Side-chain swaps in a nanobody against a DUF968 protein

The target is a DUF968 domain-containing protein from Gammaproteobacteria.

Target sequence: MQGGKAPTAAQRRWHQWLRDQGCACCGMPAEIHHCVGSTGKHRKVWIGQDFTIPLCPRHHRHEASIDKNTAQFVTEYYGSPRDIGRRGMEKLIFAGLVAHYRRMRGELPCSAEVLAAIEDWHR

Starting nanobody, numbered sequentially along the chain: DVQLVESGGGLVQPGGSLRLSCAASGFTESITRMGWFRQAPGKEREFIGAIMVRGGITFYAVSVKGRFTISRDNSKNTLYLQMNSLRPEDTAVYYCAAIVYDGGTGSDKQYWGQGTLVTVSS

Computed backbone of the complex, before any changes:
């Protein structure tokens, strides 16, 4: 469960900014992929609404998507599944988007505590 | 004809640098993402990094982050890979890839270059 809470105003701004960037695979209009589910938590820090990346419906939910065919998805767009896997791919996409957000806006999209928890996430 | 042509590969000492180029030509639809992959003998193809054409967002594999830099020259439709602090394990054939959205079919298509060999050896 998302802890029973809607995303904060800051998280909604992050999500909209992500959609504006387009799918990380193909650049087409994107929806929000919750890398650990919207209620995800790591080391007692809620990260589910922050650890998000933009993927179009095809790459998010359909047969060749991150959820339905992870090995092929990773191999086709982000490398060998043995070397990086879904977890590594999600973190590398997230890191690139956070870096870009910082360059464009001069600030981080969420707290340093949340970013550290995401970086430490390894499941 | 759609074409991606890599160049700039060669032999280099460990700790050295190389810059790879990828010239894109013949594309009638918009390229939305360009990227680099590599394949060493006996291994699967490995993602190096990518750039989203709109906005210029870059992504890098952990194995190359901080050492490799992707850039794109919009005026020449050319993708670059600057490789610094090269190691023997960077030895591979490096491939350029481009993703195009086809508005007619509502899907994307990925194109590949023929590759350029980089050898890092003392």
């Amino acid at each position: 469960m998302q802890g029973g809470k809607a995303p904060t105003a800051a998280q909604r701004r992050w999500h909209q900014w992500l959609r504006d960037q387009g799918c990380a695979c193909c650049g087409m209009p994107a929806e929000i992929h919750h890398c650990v589910g919207s209620t995800g938590k790591h080391r007692k820090v809620w990260i589910g609404q922050d650890f998000t990346i933009p993927l179009c419906p095809r790459h998010h939910r359909h047969e060749a998507s991150i959820d339905k065919n992870t090995a092929q998805f990773v191999t086709e767009y982000y490398g060998s599944p043995r070397d990086i896997g879904r977890r590594g791919m999600e973190k590398l996409i997230f890191a690139g988007l956070v870096a870009h957000y910082r360059r464009m806006r001069g600030e981080l999209p969420c707290s340093a505590e949340v970013l550290a928890a995401i970086e430490d996430w390894h499941r | 004809d759609v074409q991606l042509v890599e160049s700039g590969g060669g032999l280099v000492q460990p700790g050295g640098s190389l810059r790879l180029s990828c010239a894109a030509s013949g594309f009638t639809e918009s390229i939305t993402r360009m990227g680099w992959f590599r394949q060493a003998p006996g291994k699967e193809r490995e993602f190096i990094g990518a750039i989203m054409v709109r906005g210029g967002i870059t992504f890098y594999a952990v194995s190359v982050k901080g050492r490799f830099t992707i850039s794109r020259d919009n005026s020449k439709n050319t993708l670059y890979l600057q490789m610094n602090s090269l190691r023997p394990e960077d030895t591979a054939v490096y491939y350029c890839a481009a993703i195009v959205y086809d508005g007619g079919t509502g899907s994307d298509k990925q194109y590949w270059g023929q590759g350029t060999l980089v050898t890092v050896s003392s």

Every effect reported here rests on a prediction, with structures and outcomes alike computed rather than measured.

1. If the F59S variant were made, would it lose grip on the target? Yes, its predicted grip loosens greatly. In the binder's CDR2, F59 rests against target A24, I93, G96 and L97. With serine, no reliable binding arrangement emerges, probably because a small polar side chain cannot cover this hydrophobic patch. The starting nanobody remains the working design.

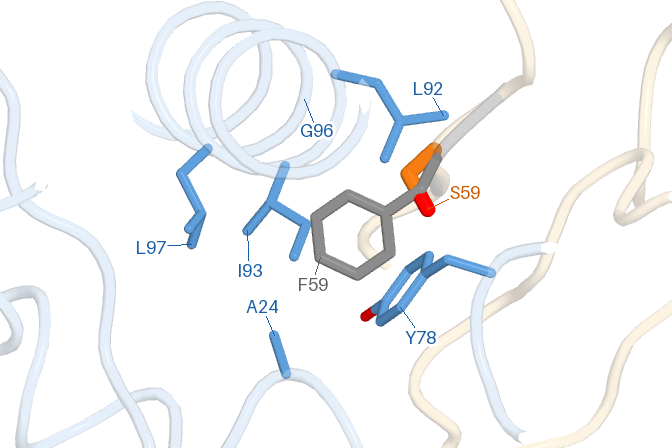
F59S laid onto the earlier pose, with the old side chain gray, the new one orange, and target residues including A24, I93 and L97 blue. Only one of the repeated predictions is pictured each time, with dashes for its possible hydrogen bonds; the description keeps to bonds found in a majority of the models.

2. In terms of binding, is I99Y an improvement or a regression? A predicted improvement. In CDR3, isoleucine touches target C26 and Y77, whereas tyrosine keeps the Y77 contact and hydrogen bonds to the target's E76 backbone. Binder R33 also gains hydrogen bonds to target A24 and Y78, while target C26 gains contact with binder M52 and loses it with binder D108. The benefit may therefore be spread over several residues. Y99 joins the working design.

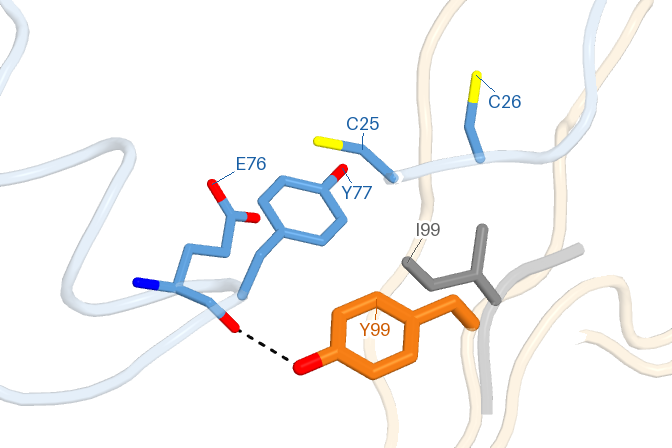
I99Y beside target C26, E76 and Y77.

3. Is the effect of Y99V on affinity positive, negative or null? About null, as modelled. Valine gives up the hydrogen bond to target E76 and lies against target C26 and Y77, and binder R33 loses its bond to target Y78. Valine's contacts resemble those of the earlier isoleucine, so they do not explain why this candidate keeps pace with tyrosine. The working design retains Y99.

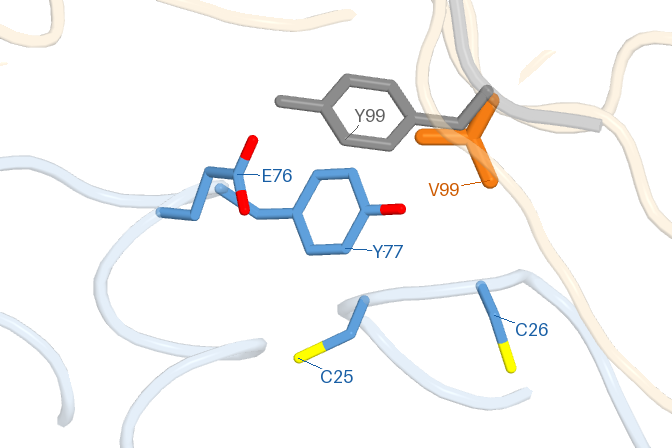
Y99V beside target C26, E76 and Y77.

4. What does M52R do to affinity for the target? It sharply reduces predicted affinity. The CDR2 methionine fits against A24 and C26 in a target loop, and the arginine candidate cannot be placed on the target with confidence. A longer, charged side chain is probably hard to accommodate so close to the loop. M52 stays.

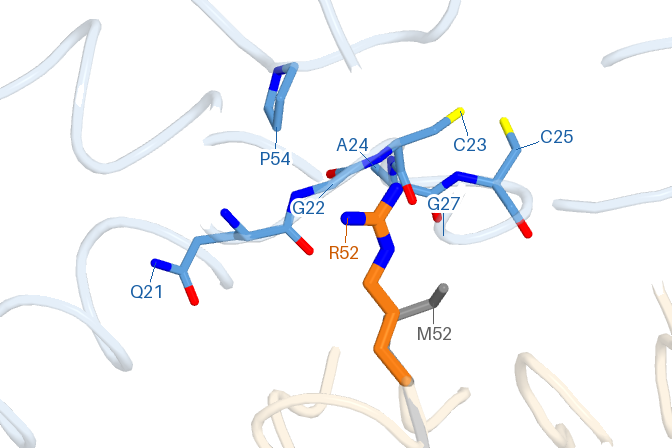
M52R laid onto the earlier pose, near target C23, A24, C25 and G27.

5. Does I57T compromise binding? No, predicted binding is about the same. I57 in CDR2 touches target Q21, L97 and H100, and threonine keeps the last two. Being branched like isoleucine and carrying a methyl group, it seems to preserve enough of the packing. With no clear gain, the working design keeps I57.

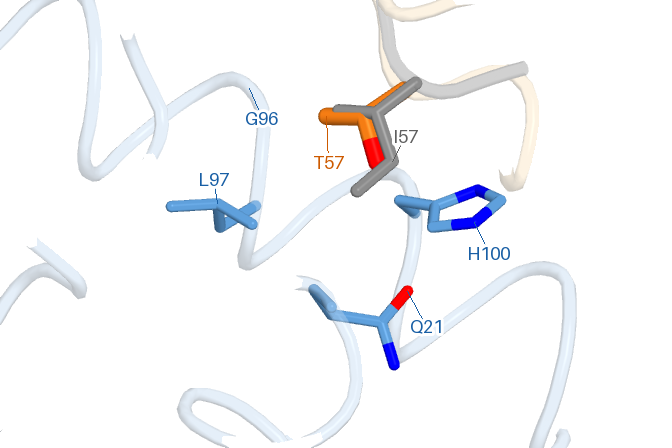
I57T beside target Q21, L97 and H100.

6. Would the Q110K variant lose its grip? No, its grip is expected to tighten. Both glutamine and lysine at this CDR3 position hydrogen bond to the backbone of target E76, and elsewhere binder E44 loses its packing against target R82. These contacts alone do not explain the gain, but a positive charge beside the acidic E76 is a plausible reason. K110 is carried forward.

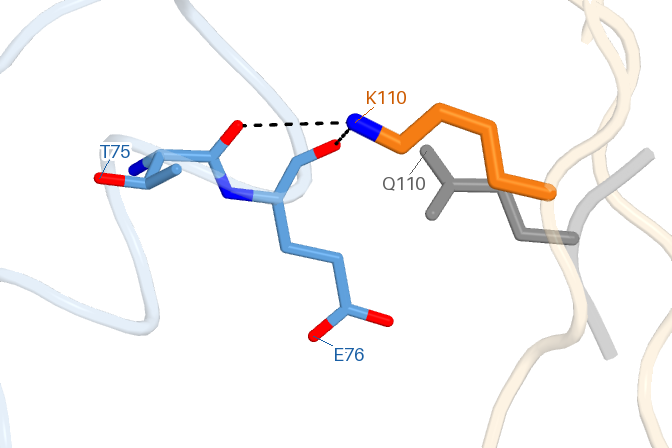
Q110K beside target T75 and E76.

7. Is M52N an improvement or a regression over the working design? A regression in predicted binding. Asparagine trades methionine's packing against target A24 and C26 for hydrogen bonds to the backbone of target C23 and A24, and binder R54 gains a contact with target Q21. The new polar bonds apparently do not repay the lost nonpolar contact, so the swap is dropped.

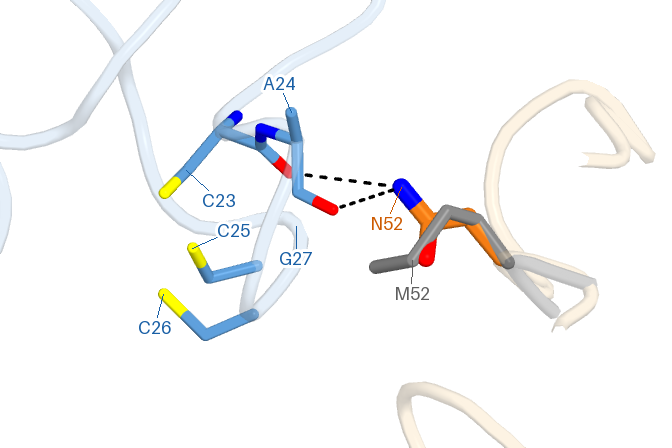
M52N along the target loop from C23 to G27.

8. Is the effect of R33L on affinity positive, negative or null? Strongly negative, by prediction. R33 in CDR1 hydrogen bonds to the backbone of target A24 and Y77, bonds to target Y78, and lies against both tyrosines. Leucine touches only target C25, and binder M52 loses contact with target C26. Leucine has neither arginine's reach nor its hydrogen bond donors, which likely accounts for the loss. R33 is kept.

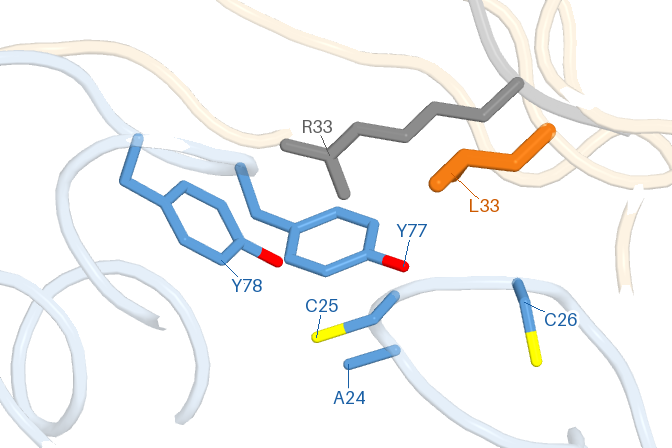
R33L among target A24, C25, Y77 and Y78.

9. What does I57D do to affinity? It lowers computed affinity a great deal. The binder's isoleucine meets target Q21, L97 and H100, while the aspartate candidate has no dependable bound structure. Since threonine is tolerated here, smaller size alone is an unlikely cause. More probably, a negative charge is costly against the hydrophobic L97. The swap is set aside.

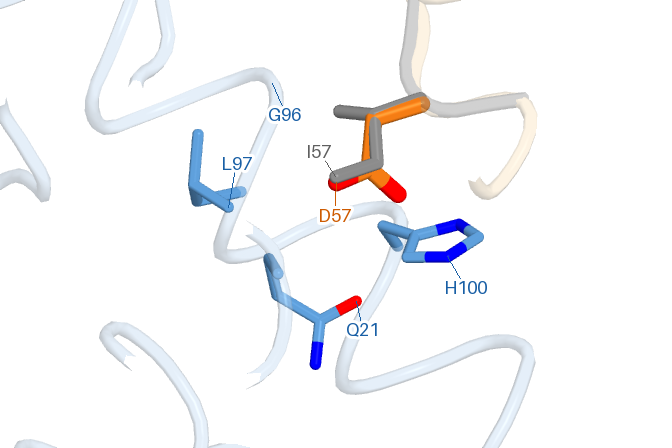
I57D laid onto the earlier pose, near target Q21, L97 and H100.

10. Is binding compromised by S107N? No, it holds about level in the prediction. S107 in CDR3 only grazes target R58, and asparagine brushes target R58 and A64 just as lightly. There seems to be little to lose or gain at this edge of the interface, and the working design keeps serine.

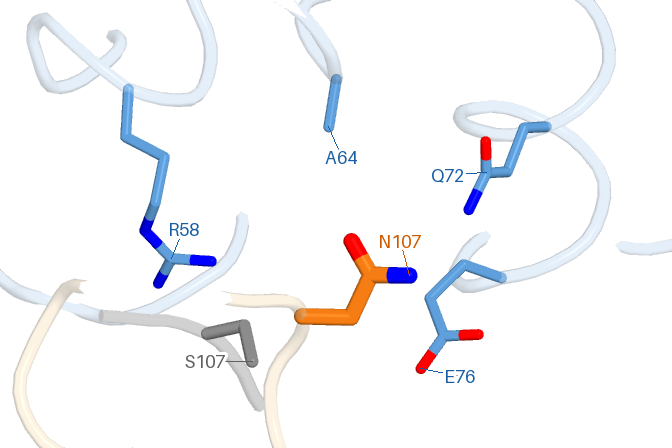
S107N near target R58 and A64.

11. If R54I were made, would the binder lose grip? Yes, its modelled grip becomes far looser. R54 in CDR2 hydrogen bonds to the backbone of target D20 and G27. Isoleucine makes no lasting contact with the target, and binder F59 also loses touch with target L97. The position appears to need a long hydrogen bond donor that can reach backbone oxygens. R54 remains.

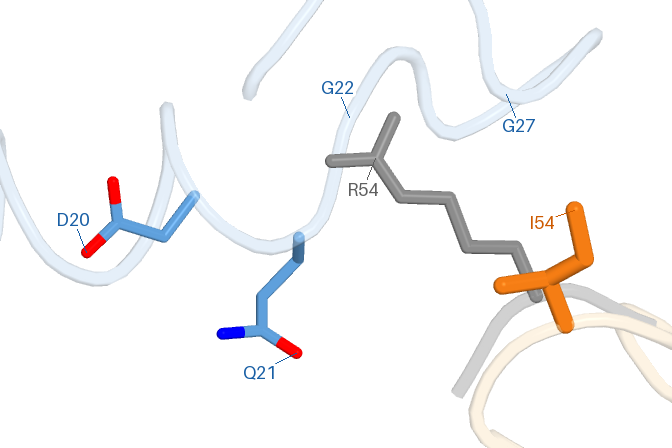
R54I near target D20, Q21 and G27.

12. For binding, is R33P an improvement or a regression? A large predicted regression. Proline cannot supply the binder arginine's hydrogen bonds to target A24, Y77 and Y78, and its ring may also constrain the CDR1 backbone. The candidate's placement is too uncertain to separate these causes, and it is not adopted.

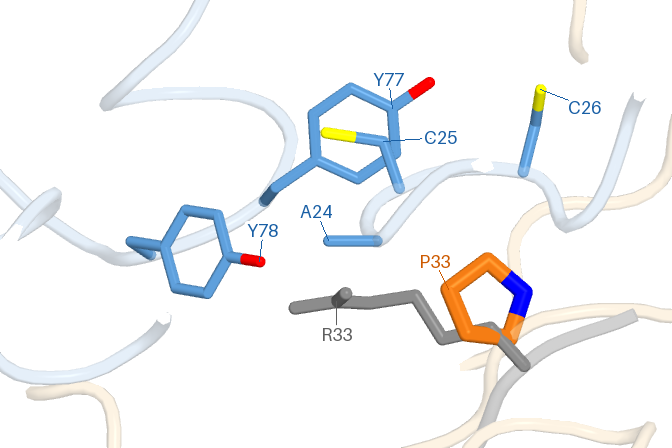
R33P laid onto the earlier pose, near target A24, Y77 and Y78.

13. Does R33W have a positive, negative or null effect on affinity? A strongly negative one, as computed. Tryptophan keeps a hydrogen bond to the backbone of target A24 and touches target C25, but loses arginine's contacts with target Y77 and Y78. Binder M52 again parts from target C26. Bulk and a single donor seem a poor substitute for a group that links the loop to both tyrosines, so arginine stays.

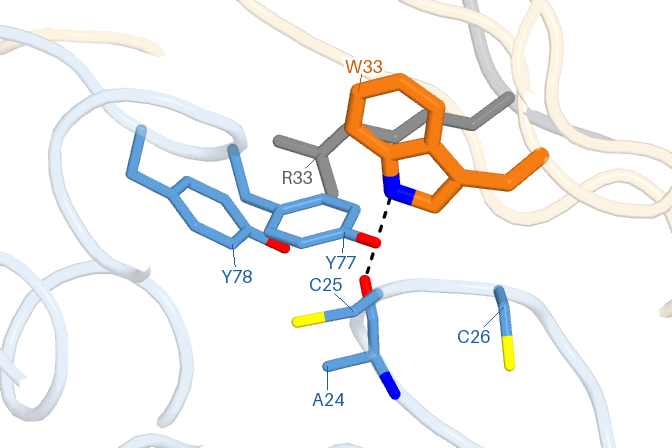
R33W among target A24, C25, Y77 and Y78.

14. What happens to affinity with R33V? It is predicted to fall steeply, and no trustworthy arrangement of the complex is found. Short, nonpolar valine presumably cannot bridge target A24, Y77 and Y78 as arginine does. Leucine, proline and tryptophan also fare badly here, which points to the loss of arginine itself as the shared cause. The working design is unchanged.

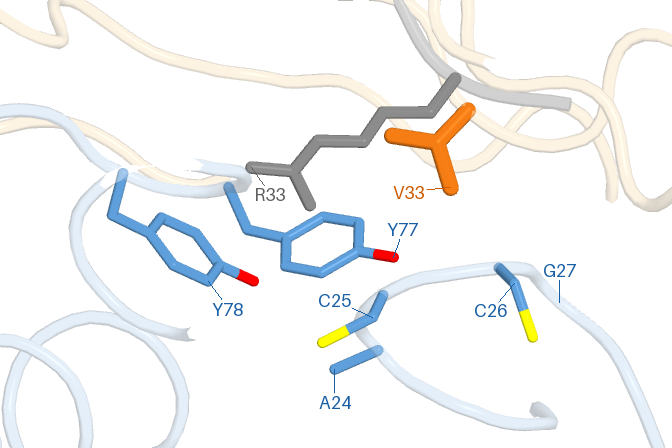
R33V laid onto the earlier pose, near target A24, Y77 and Y78.

15. Does S107E compromise binding? No, expected binding is essentially intact. Glutamate could in principle pair with the positive charge of target R58, but like serine it makes only glancing contact and forms no salt bridge. Merely placing an opposite charge nearby seems insufficient here, and binder S107 is retained.

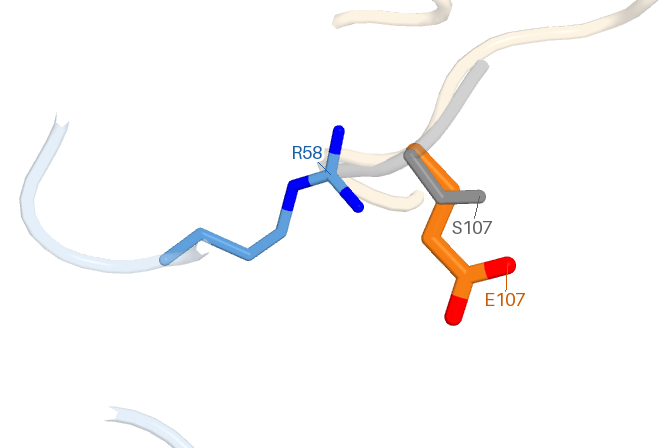
S107E near target R58.

16. Would the G55N variant lose grip on the target? No, its predicted grip tightens. G55 in CDR2 bonds through its backbone to target H100. Asparagine preserves that bond and adds hydrogen bonds to both the backbone and side chain of target Q21, while binder R54 also gains a bond to the Q21 backbone. Adding polar contacts while keeping the existing one probably explains the gain. N55 joins the working design.

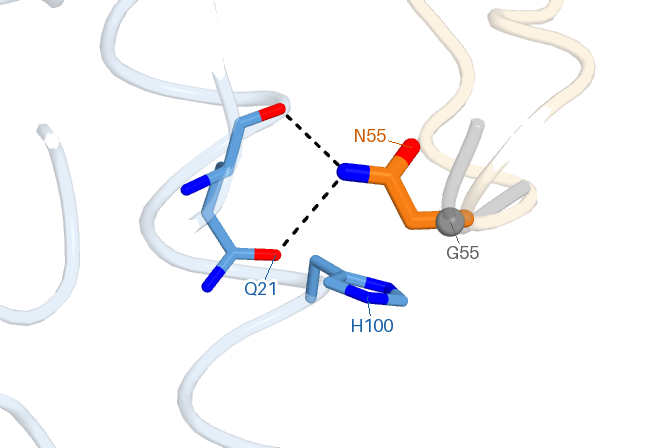
G55N beside target Q21 and H100.

The best design overall carries I99Y, Q110K and G55N. It is predicted to bind far better than the starting nanobody, and its interface is modelled with confidence.

Final sequence: DVQLVESGGGLVQPGGSLRLSCAASGFTESITRMGWFRQAPGKEREFIGAIMVRNGITFYAVSVKGRFTISRDNSKNTLYLQMNSLRPEDTAVYYCAAYVYDGGTGSDKKYWGQGTLVTVSS

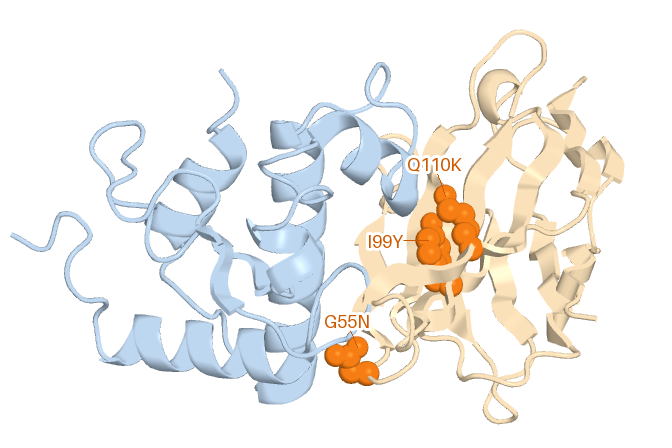
The whole final complex, with the target pale blue, the binder pale orange, and the changed binder side chains N55, Y99 and K110 as orange spheres.

What does this target want from a binder? The predictions favor arginine at binder positions 33 and 54, where long donors reach the target's backbone. R33 ties target A24 to Y77 and Y78, and R54 bonds to target D20 and Q21 in the final complex. They also favor nonpolar cover from CDR2, with F59 on the target helix around I93 and L97, M52 against target A24 and C26, and isoleucine or threonine at 57. Around this core, they prefer asparagine at 55 to bond with target Q21, and lysine at 110, which forms a salt bridge with target E76 in the final complex. Tyrosine suits binder position 99, though valine does about as well, and position 107 accepts serine, asparagine or glutamate.

The predictions argue against putting hydrophobic residues in place of either binder arginine, shrinking F59 to a small polar residue, making position 52 polar or charged, and placing a negative charge at 57.